# Tuning a minibinder against a HAD-superfamily hydrolase

The target was a Cof-type hydrolase from Bacillota, in subfamily IIB of the haloacid dehalogenase (HAD) superfamily.

Target sequence: MNKIKLIASDLDGTLLTSQKEITPRLQKALTSIHEMGIFFVPSTGRPFAALPTCVKELPFLKYVITSNGAAVYDAEQKQNLFQSLLSAEAVEKTVKTVKGLPILTEFFIDGKAYISQDAYDNLSRYHLTDTHMKYTRATRIPLSDFWGALEKQKDILENINLVFSDMELKDHIWQTLKETGLASVTASSEKNIEVTSLMATKAHALSHLCGILDIPRGNVLALGDRDNDLPMLEFAGTGVAMENGEDHIKKVADFVTKSCDDFGAAIVLEQIIEKGELS

Starting binder: MKYTIKDVEGLTSRERYEKIKDELLEIKSKENDAKPEEVVELLKLLGAELTEEKIEKIKNNPELVKKLKSYGVQFGLNPDLSGILNKVLRKS

The two are predicted to dock like this:
């Protein structure tokens, strides 16, 4: 039986329009999916606090894969159901590598980001754009004993973010951290390094959540448009690529739906509502 | 290889994964690609049913080896690892 019981979806370029909105058609379909007892699970690189308002305000939102799979958040219980945390050894090696260098260092616990009070008060030292400085001041929590707090909490970190003004230093730190083999080393911008658990991926989080819910992969549909969605599409019994997605993603998917600006996600959900599956 | 089929015989998917997780993470973390034989052996330890045809396909495709060294970590807990691998191998 291939009746869908869980739908996992990326946000940007998949569920959301290019204007970062949920259309009325999609919202109606999402409501019907929920009423049928089908789990709808957003799967995103964003922490929960950074989800678009239109997503956070969905009245039935329960499980969300956040931070590229570092956590599965339960929005009803307001706590993480599951996390893939950095090991204490990965944290210790990272600290040893970066402490004392001109690097804006941030650590993340439960979706909250912390920096030192000294960095907070002297952000111009890091040569950030005005927009980036405003974002940092608005979203980061300054600590007077930053390194002591990090050491005390080294077992519960989701992420360490490192922001560089010196790109030769960034390249050196990248190679040093990657060679430890203790963590994933990635970048979301030209100036940063993100240090995360080797297990923090959308696909691992989805597979784990399905195990908790006792839902076989044959009853899972996944929607996505980019490389970080590919393993999730291959995991799901039904993988769906967006028309606006990359060509190699579309080749791997079981189906291709219309673009995110042409009701692509809604069309898929409407077929599940009508038939219980895609055909 | 640190483990053999005898080490995981009779275990559930969860038990097998937890027993060999340290070696799965080590192989995923390597800068150089793991040898095809190591990746194939780890997948078998996780319970994957690999025919000789599938094994040869993996061994003859460096991009599959690269992908599959990660998939043990991502999906090794899943009781239908063979189904995931079959889907991947059909499309490669």

Every structure and outcome here is a computed prediction, untested by experiment.

## Helix 4 and the loop beyond it

The first candidate carried L77E and was predicted to bind the target far more tightly than the starting design. Leu77, in the loop after the binder's helix 4, had made no lasting contact, whereas Glu77 formed a hydrogen bond with the target's His208. A carboxylate suits a histidine partner, and this gain apparently outweighed the loss of a hydrogen bond between binder Asn78 and target Ser207. This candidate became the parent sequence, the base for further swaps.

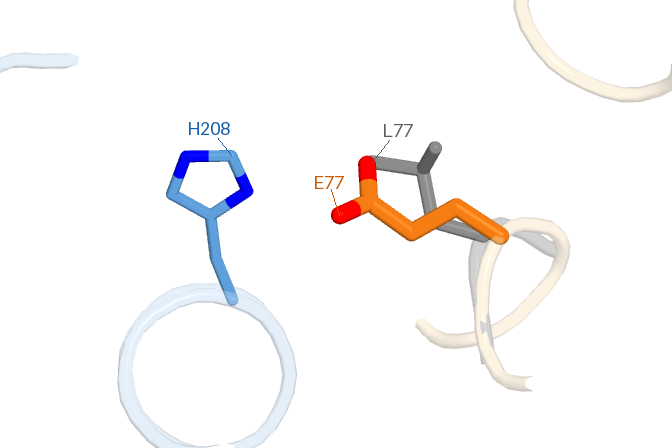
L77E beside target His208, with the old side chain in gray, the new one in orange and the target in blue. These views use one predicted model apiece and draw its polar contacts as dashes; the text follows the consensus of the predictions, so the two can differ.

With F75Y in helix 4, the binder formed a weaker predicted interaction than the parent sequence. Phe75 had nestled against the target's Ala203, Ser207, Pro231 and Phe235. Tyrosine gained a hydrogen bond to the backbone of Pro231 but stopped packing against that residue and Ser207, and the binder's Tyr71 and Gln74 lost packing too. Accommodating a hydroxyl in this largely nonpolar patch probably disturbed the fit of the helix.

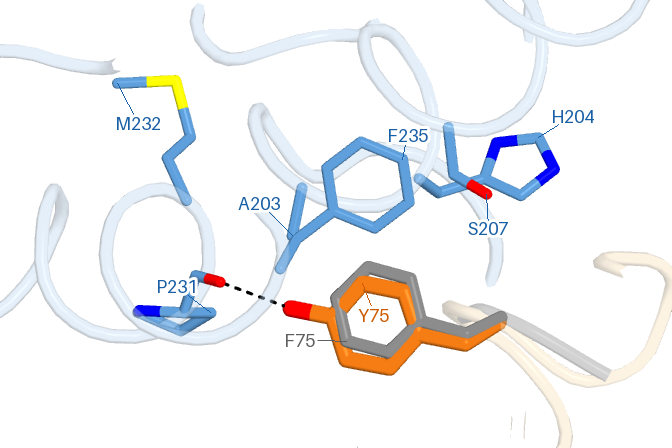
F75Y among target Ala203, Ser207, Pro231 and Phe235.

The V73P variant roughly kept its predicted affinity. Both valine and proline rested against the target's Met199, suggesting that either compact nonpolar side chain could serve at this spot in helix 4, even though proline often strains a helix. The swap was not kept.

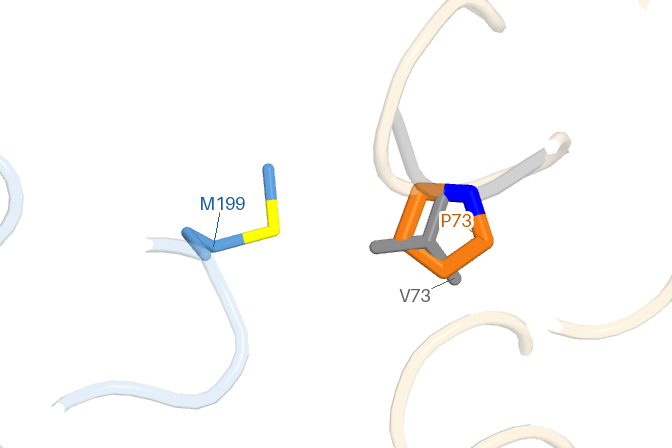
V73P next to target Met199.

## Helix 5 and its neighbors

Modelled binding after D80Y and I84E deteriorated sharply. In the parent sequence, the loop residue Asp80 formed a salt bridge with the target's Arg217, while Ile84 in helix 5 lay against that arginine and target Phe235. The candidate could not be placed reliably on the target, so its contacts were unknown. Removing the salt bridge or putting a charge beside Phe235 could each have hurt.

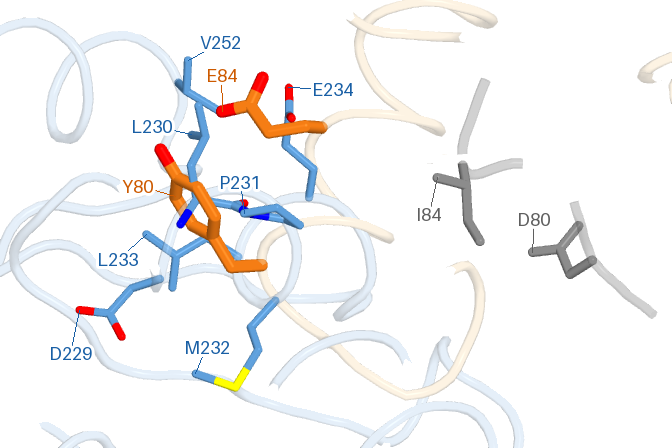
D80Y and I84E overlaid on the parent's pose, with target residues including Pro231, Glu234 and Val252.

With K87M alone, the binder was predicted to hold the target far more loosely. From helix 5, Lys87 had donated hydrogen bonds to the backbone of target Leu233 and Ala236, leaned on Glu234 and paired with Asp254. Methionine has a similar shape but no charged amino group, and the candidate had no trustworthy pose. Those polar contacts seemed to matter much more than any repulsion between the lysine and the target's nearby Arg217.

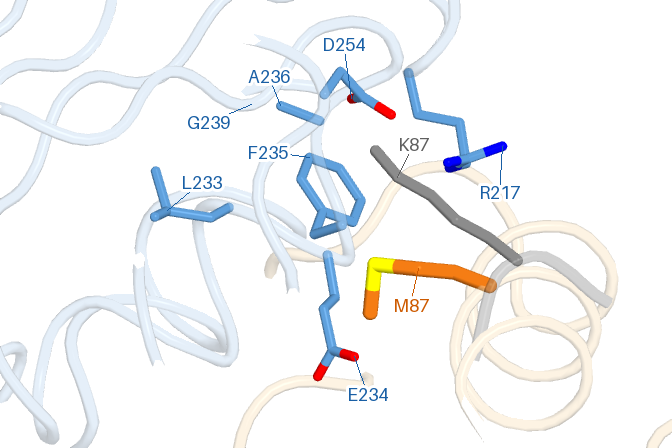
K87M overlaid on the parent's pose, near target Arg217, Leu233, Ala236 and Asp254.

Carrying F75Y, P79F and K91R, the binder made a much weaker computed interaction than the parent sequence. Tyr75 again bonded to the backbone of target Pro231, while binder Tyr71 lost its hold on Pro231 and Glu234. Loop position 79 made no steady contact before or after. In helix 5, Arg91 preserved the lysine's links to target Val252 and Asp254 but dropped a hydrogen bond to the Ala253 backbone. F75Y had hurt on its own and probably explained part of the decline.

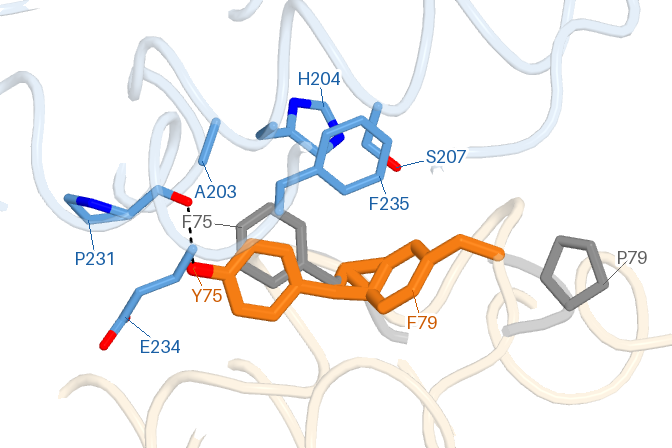
F75Y and P79F with target Ala203, Pro231, Glu234 and Phe235.

The variant combining L68F and I84V gained predicted affinity and became the parent sequence. The contacts did not explain why. Position 68, in helix 4, had no steady target contact as either residue, and Val84 touched the target's Arg217 and Phe235 just as isoleucine had.

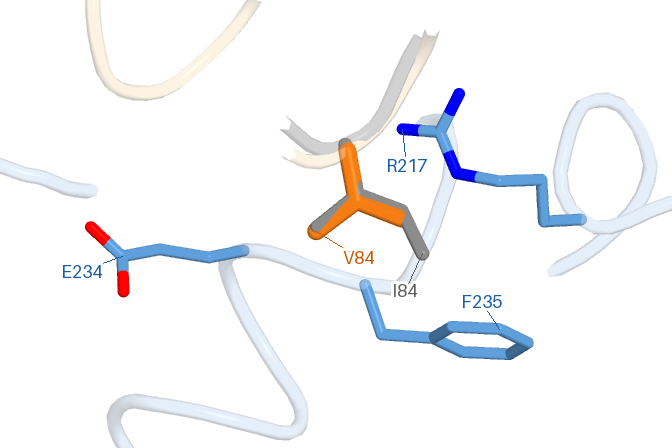
I84V beside target Arg217, Glu234 and Phe235.

After N78A, K87R and V88A, predicted binding fell steeply. The loop residue Asn78 had rested on target Phe235, and Val88 in helix 5 on target Glu234, so the alanines offered less surface for packing. Arginine retained the charge of Lys87, but its broad, flat tip may have fitted the same hydrogen-bond partners poorly. No dependable pose emerged, and the swaps' effects could not be separated.

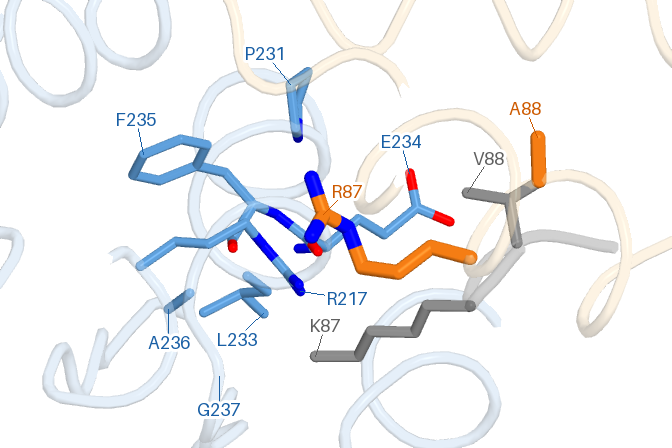
K87R and V88A overlaid on the parent's pose, near target Arg217, Leu233, Glu234 and Ala236.

## Around helix 4 and out to helices 1 and 2

The candidate with Y71A and N78F was expected to bind much more loosely. Tyr71, in helix 4, had packed against the target's Pro231 and Glu234 and hydrogen-bonded to the latter, work that alanine's methyl group could hardly replace. A bulky ring at position 78 might also have crowded target Phe235. Both explanations remained guesses, since the binder's placement was uncertain.

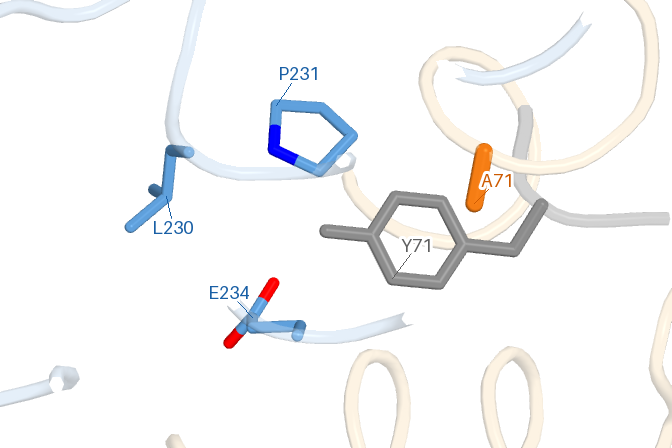
Y71A overlaid on the parent's pose, beside target Leu230, Pro231 and Glu234.

With I27V and L45M, the predicted interaction about matched that of the parent sequence. These positions, in binder helices 1 and 2, made no consistent contact with the target before or after. Conservative nonpolar swaps there appeared to matter little, and neither was carried forward.

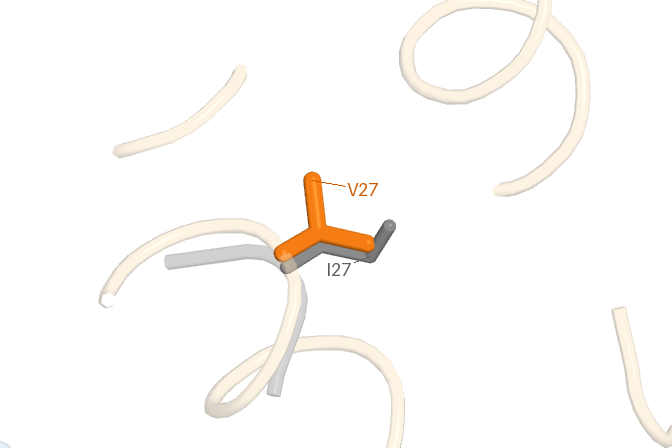
I27V, with no target residue close enough to be drawn.

The V73A, F75L and N78E variant lost much of its predicted affinity. All three original residues had supplied packing: Val73 against target Met199, Phe75 in the patch around target Pro231, and Asn78 against target Phe235. No convincing pose was found. Smaller side chains on helix 4 may have left gaps, while Glu78 could have brought a charge up to a nonpolar surface.

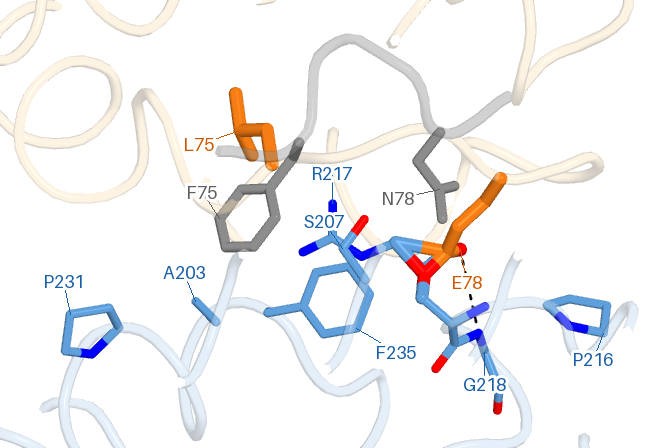
F75L and N78E with target Ala203, Ser207, Arg217, Pro231 and Phe235.

Computed binding after E31L, Y71V and E77Q worsened greatly. Glu31, in the loop after binder helix 1, had formed a salt bridge with target Lys178, which leucine cannot do. Valine lacked both the ring and the hydroxyl of Tyr71. Glutamine could in principle still bond to target His208, but without a reliable pose that stayed unknown, as did each swap's share of the loss.

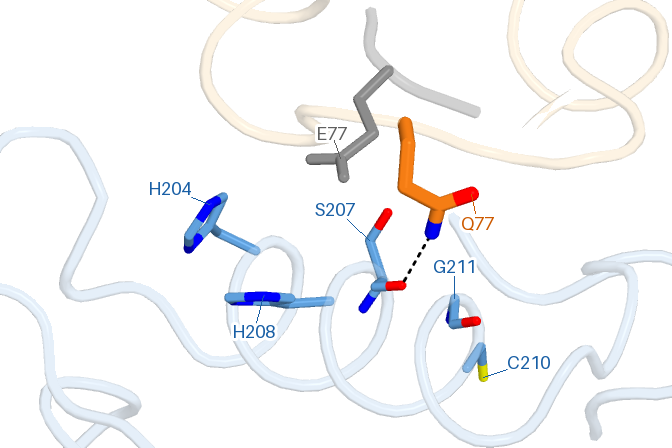
E77Q near target His204, Ser207 and His208.

## The patch spanning target Thr201, Pro231 and Phe235

With G72A, Q74F and L85I, the binder was predicted to bind more tightly, and this candidate became the parent sequence. Gln74, in helix 4, had touched and hydrogen-bonded to the target's Thr201. Phe74 gave up that bond but spread across Thr201, Ala203, His204 and Pro231, extending the aromatic packing beside binder Phe75. This was a plausible source of the gain, although it was never tested alone. Positions 72 and 85 had no steady target contacts before or after, but replacing glycine with alanine may have stabilized helix 4.

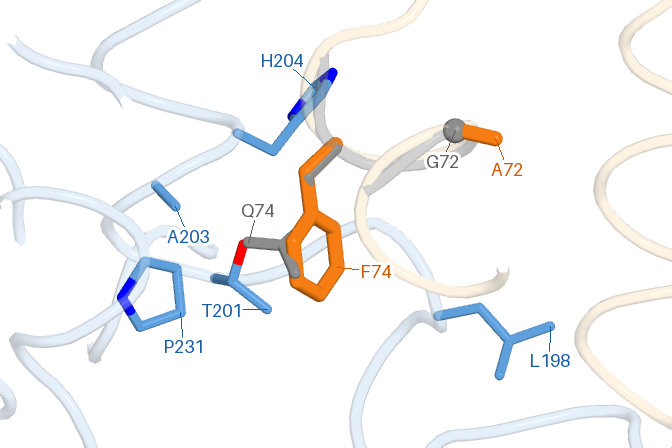
Q74F and G72A with target Thr201, Ala203, His204 and Pro231.

Carrying F75I, G83I and K91R, the binder formed a far weaker modelled interaction than the parent sequence. Branched isoleucine may have been a poor substitute for the flat ring of Phe75. In helix 5, Gly83 had only grazed target Arg217, and a large side chain there might have collided with it. Lys91 had contacted target Val252 and the backbone of Ala253. The candidate's pose was too uncertain to show what any replacement did.

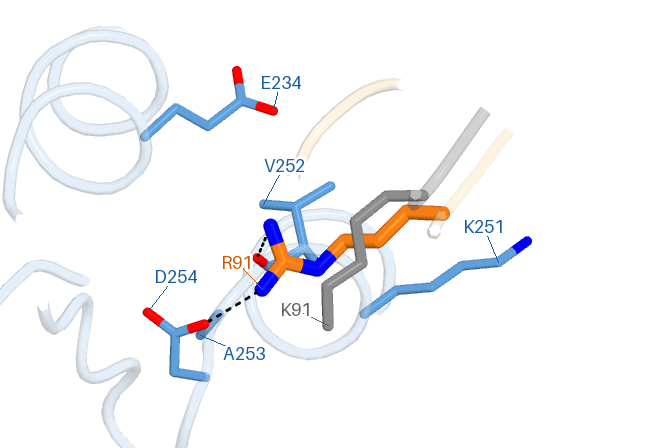
K91R near target Val252, Ala253 and Asp254.

The V84I variant, which restored the starting residue, retained about the same predicted affinity and was not adopted. Both side chains sat against the target's Arg217 and Phe235. Their equivalence hinted that the earlier gain from L68F and I84V owed more to Phe68, perhaps through packing within the binder, though the surrounding sequence had since changed.

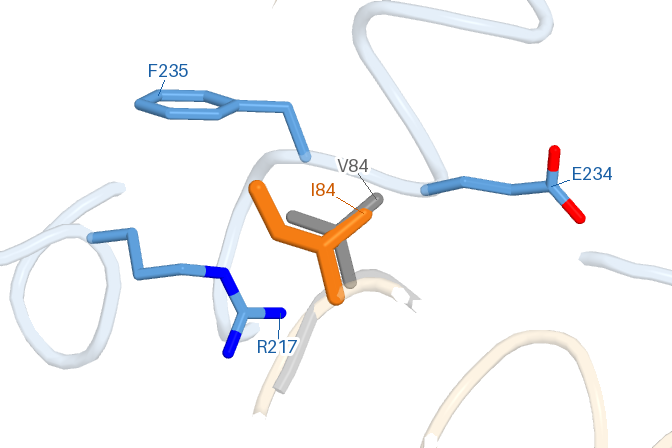
V84I beside target Arg217, Glu234 and Phe235.

## The interface as a whole

The best design combined L68F, G72A, Q74F, L77E, I84V and L85I. It had a confidently modelled interface and was predicted to bind far better than the starting binder.

Final sequence: MKYTIKDVEGLTSRERYEKIKDELLEIKSKENDAKPEEVVELLKLLGAELTEEKIEKIKNNPELVKKFKSYAVFFGENPDLSGVINKVLRKS

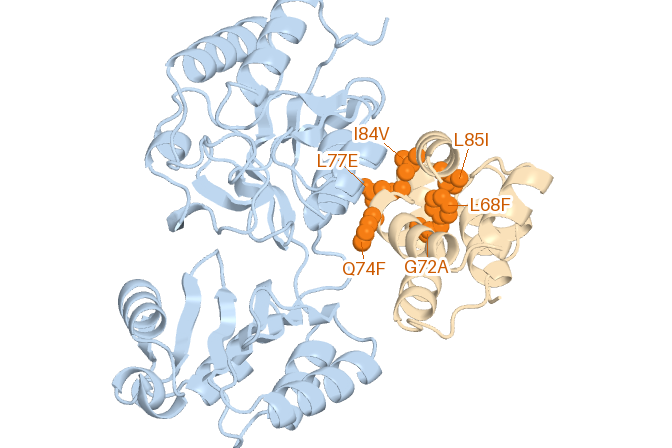
The final complex, with the target in pale blue, the binder in pale orange and side chains that differ from the start as orange spheres.

The predictions favored an aromatic face on binder helix 4, with Tyr71, Phe74 and Phe75 gathered around the target's Pro231. Modest nonpolar side chains sufficed on either side: valine or proline at position 73 against target Met199, and valine or isoleucine at 84 against target Arg217 and Phe235.

Around that center, they favored well-matched polar partners. The clearest evidence supported glutamate at 77 for target His208, and lysine at 87 for target Asp254 and the nearby backbone. The best design also retained salt bridges from binder Glu31, Lys67 and Asp80 to target Lys178, Glu234 and Arg217, respectively, though none was probed alone.

The predictions argued directly against tyrosine at 75 and methionine at 87. More tentatively, because these swaps came in groups, they disfavored stripping the rings from 71 or 75, replacing Asn78 or Asp80, adding bulk at 83, and putting a negative charge at 84.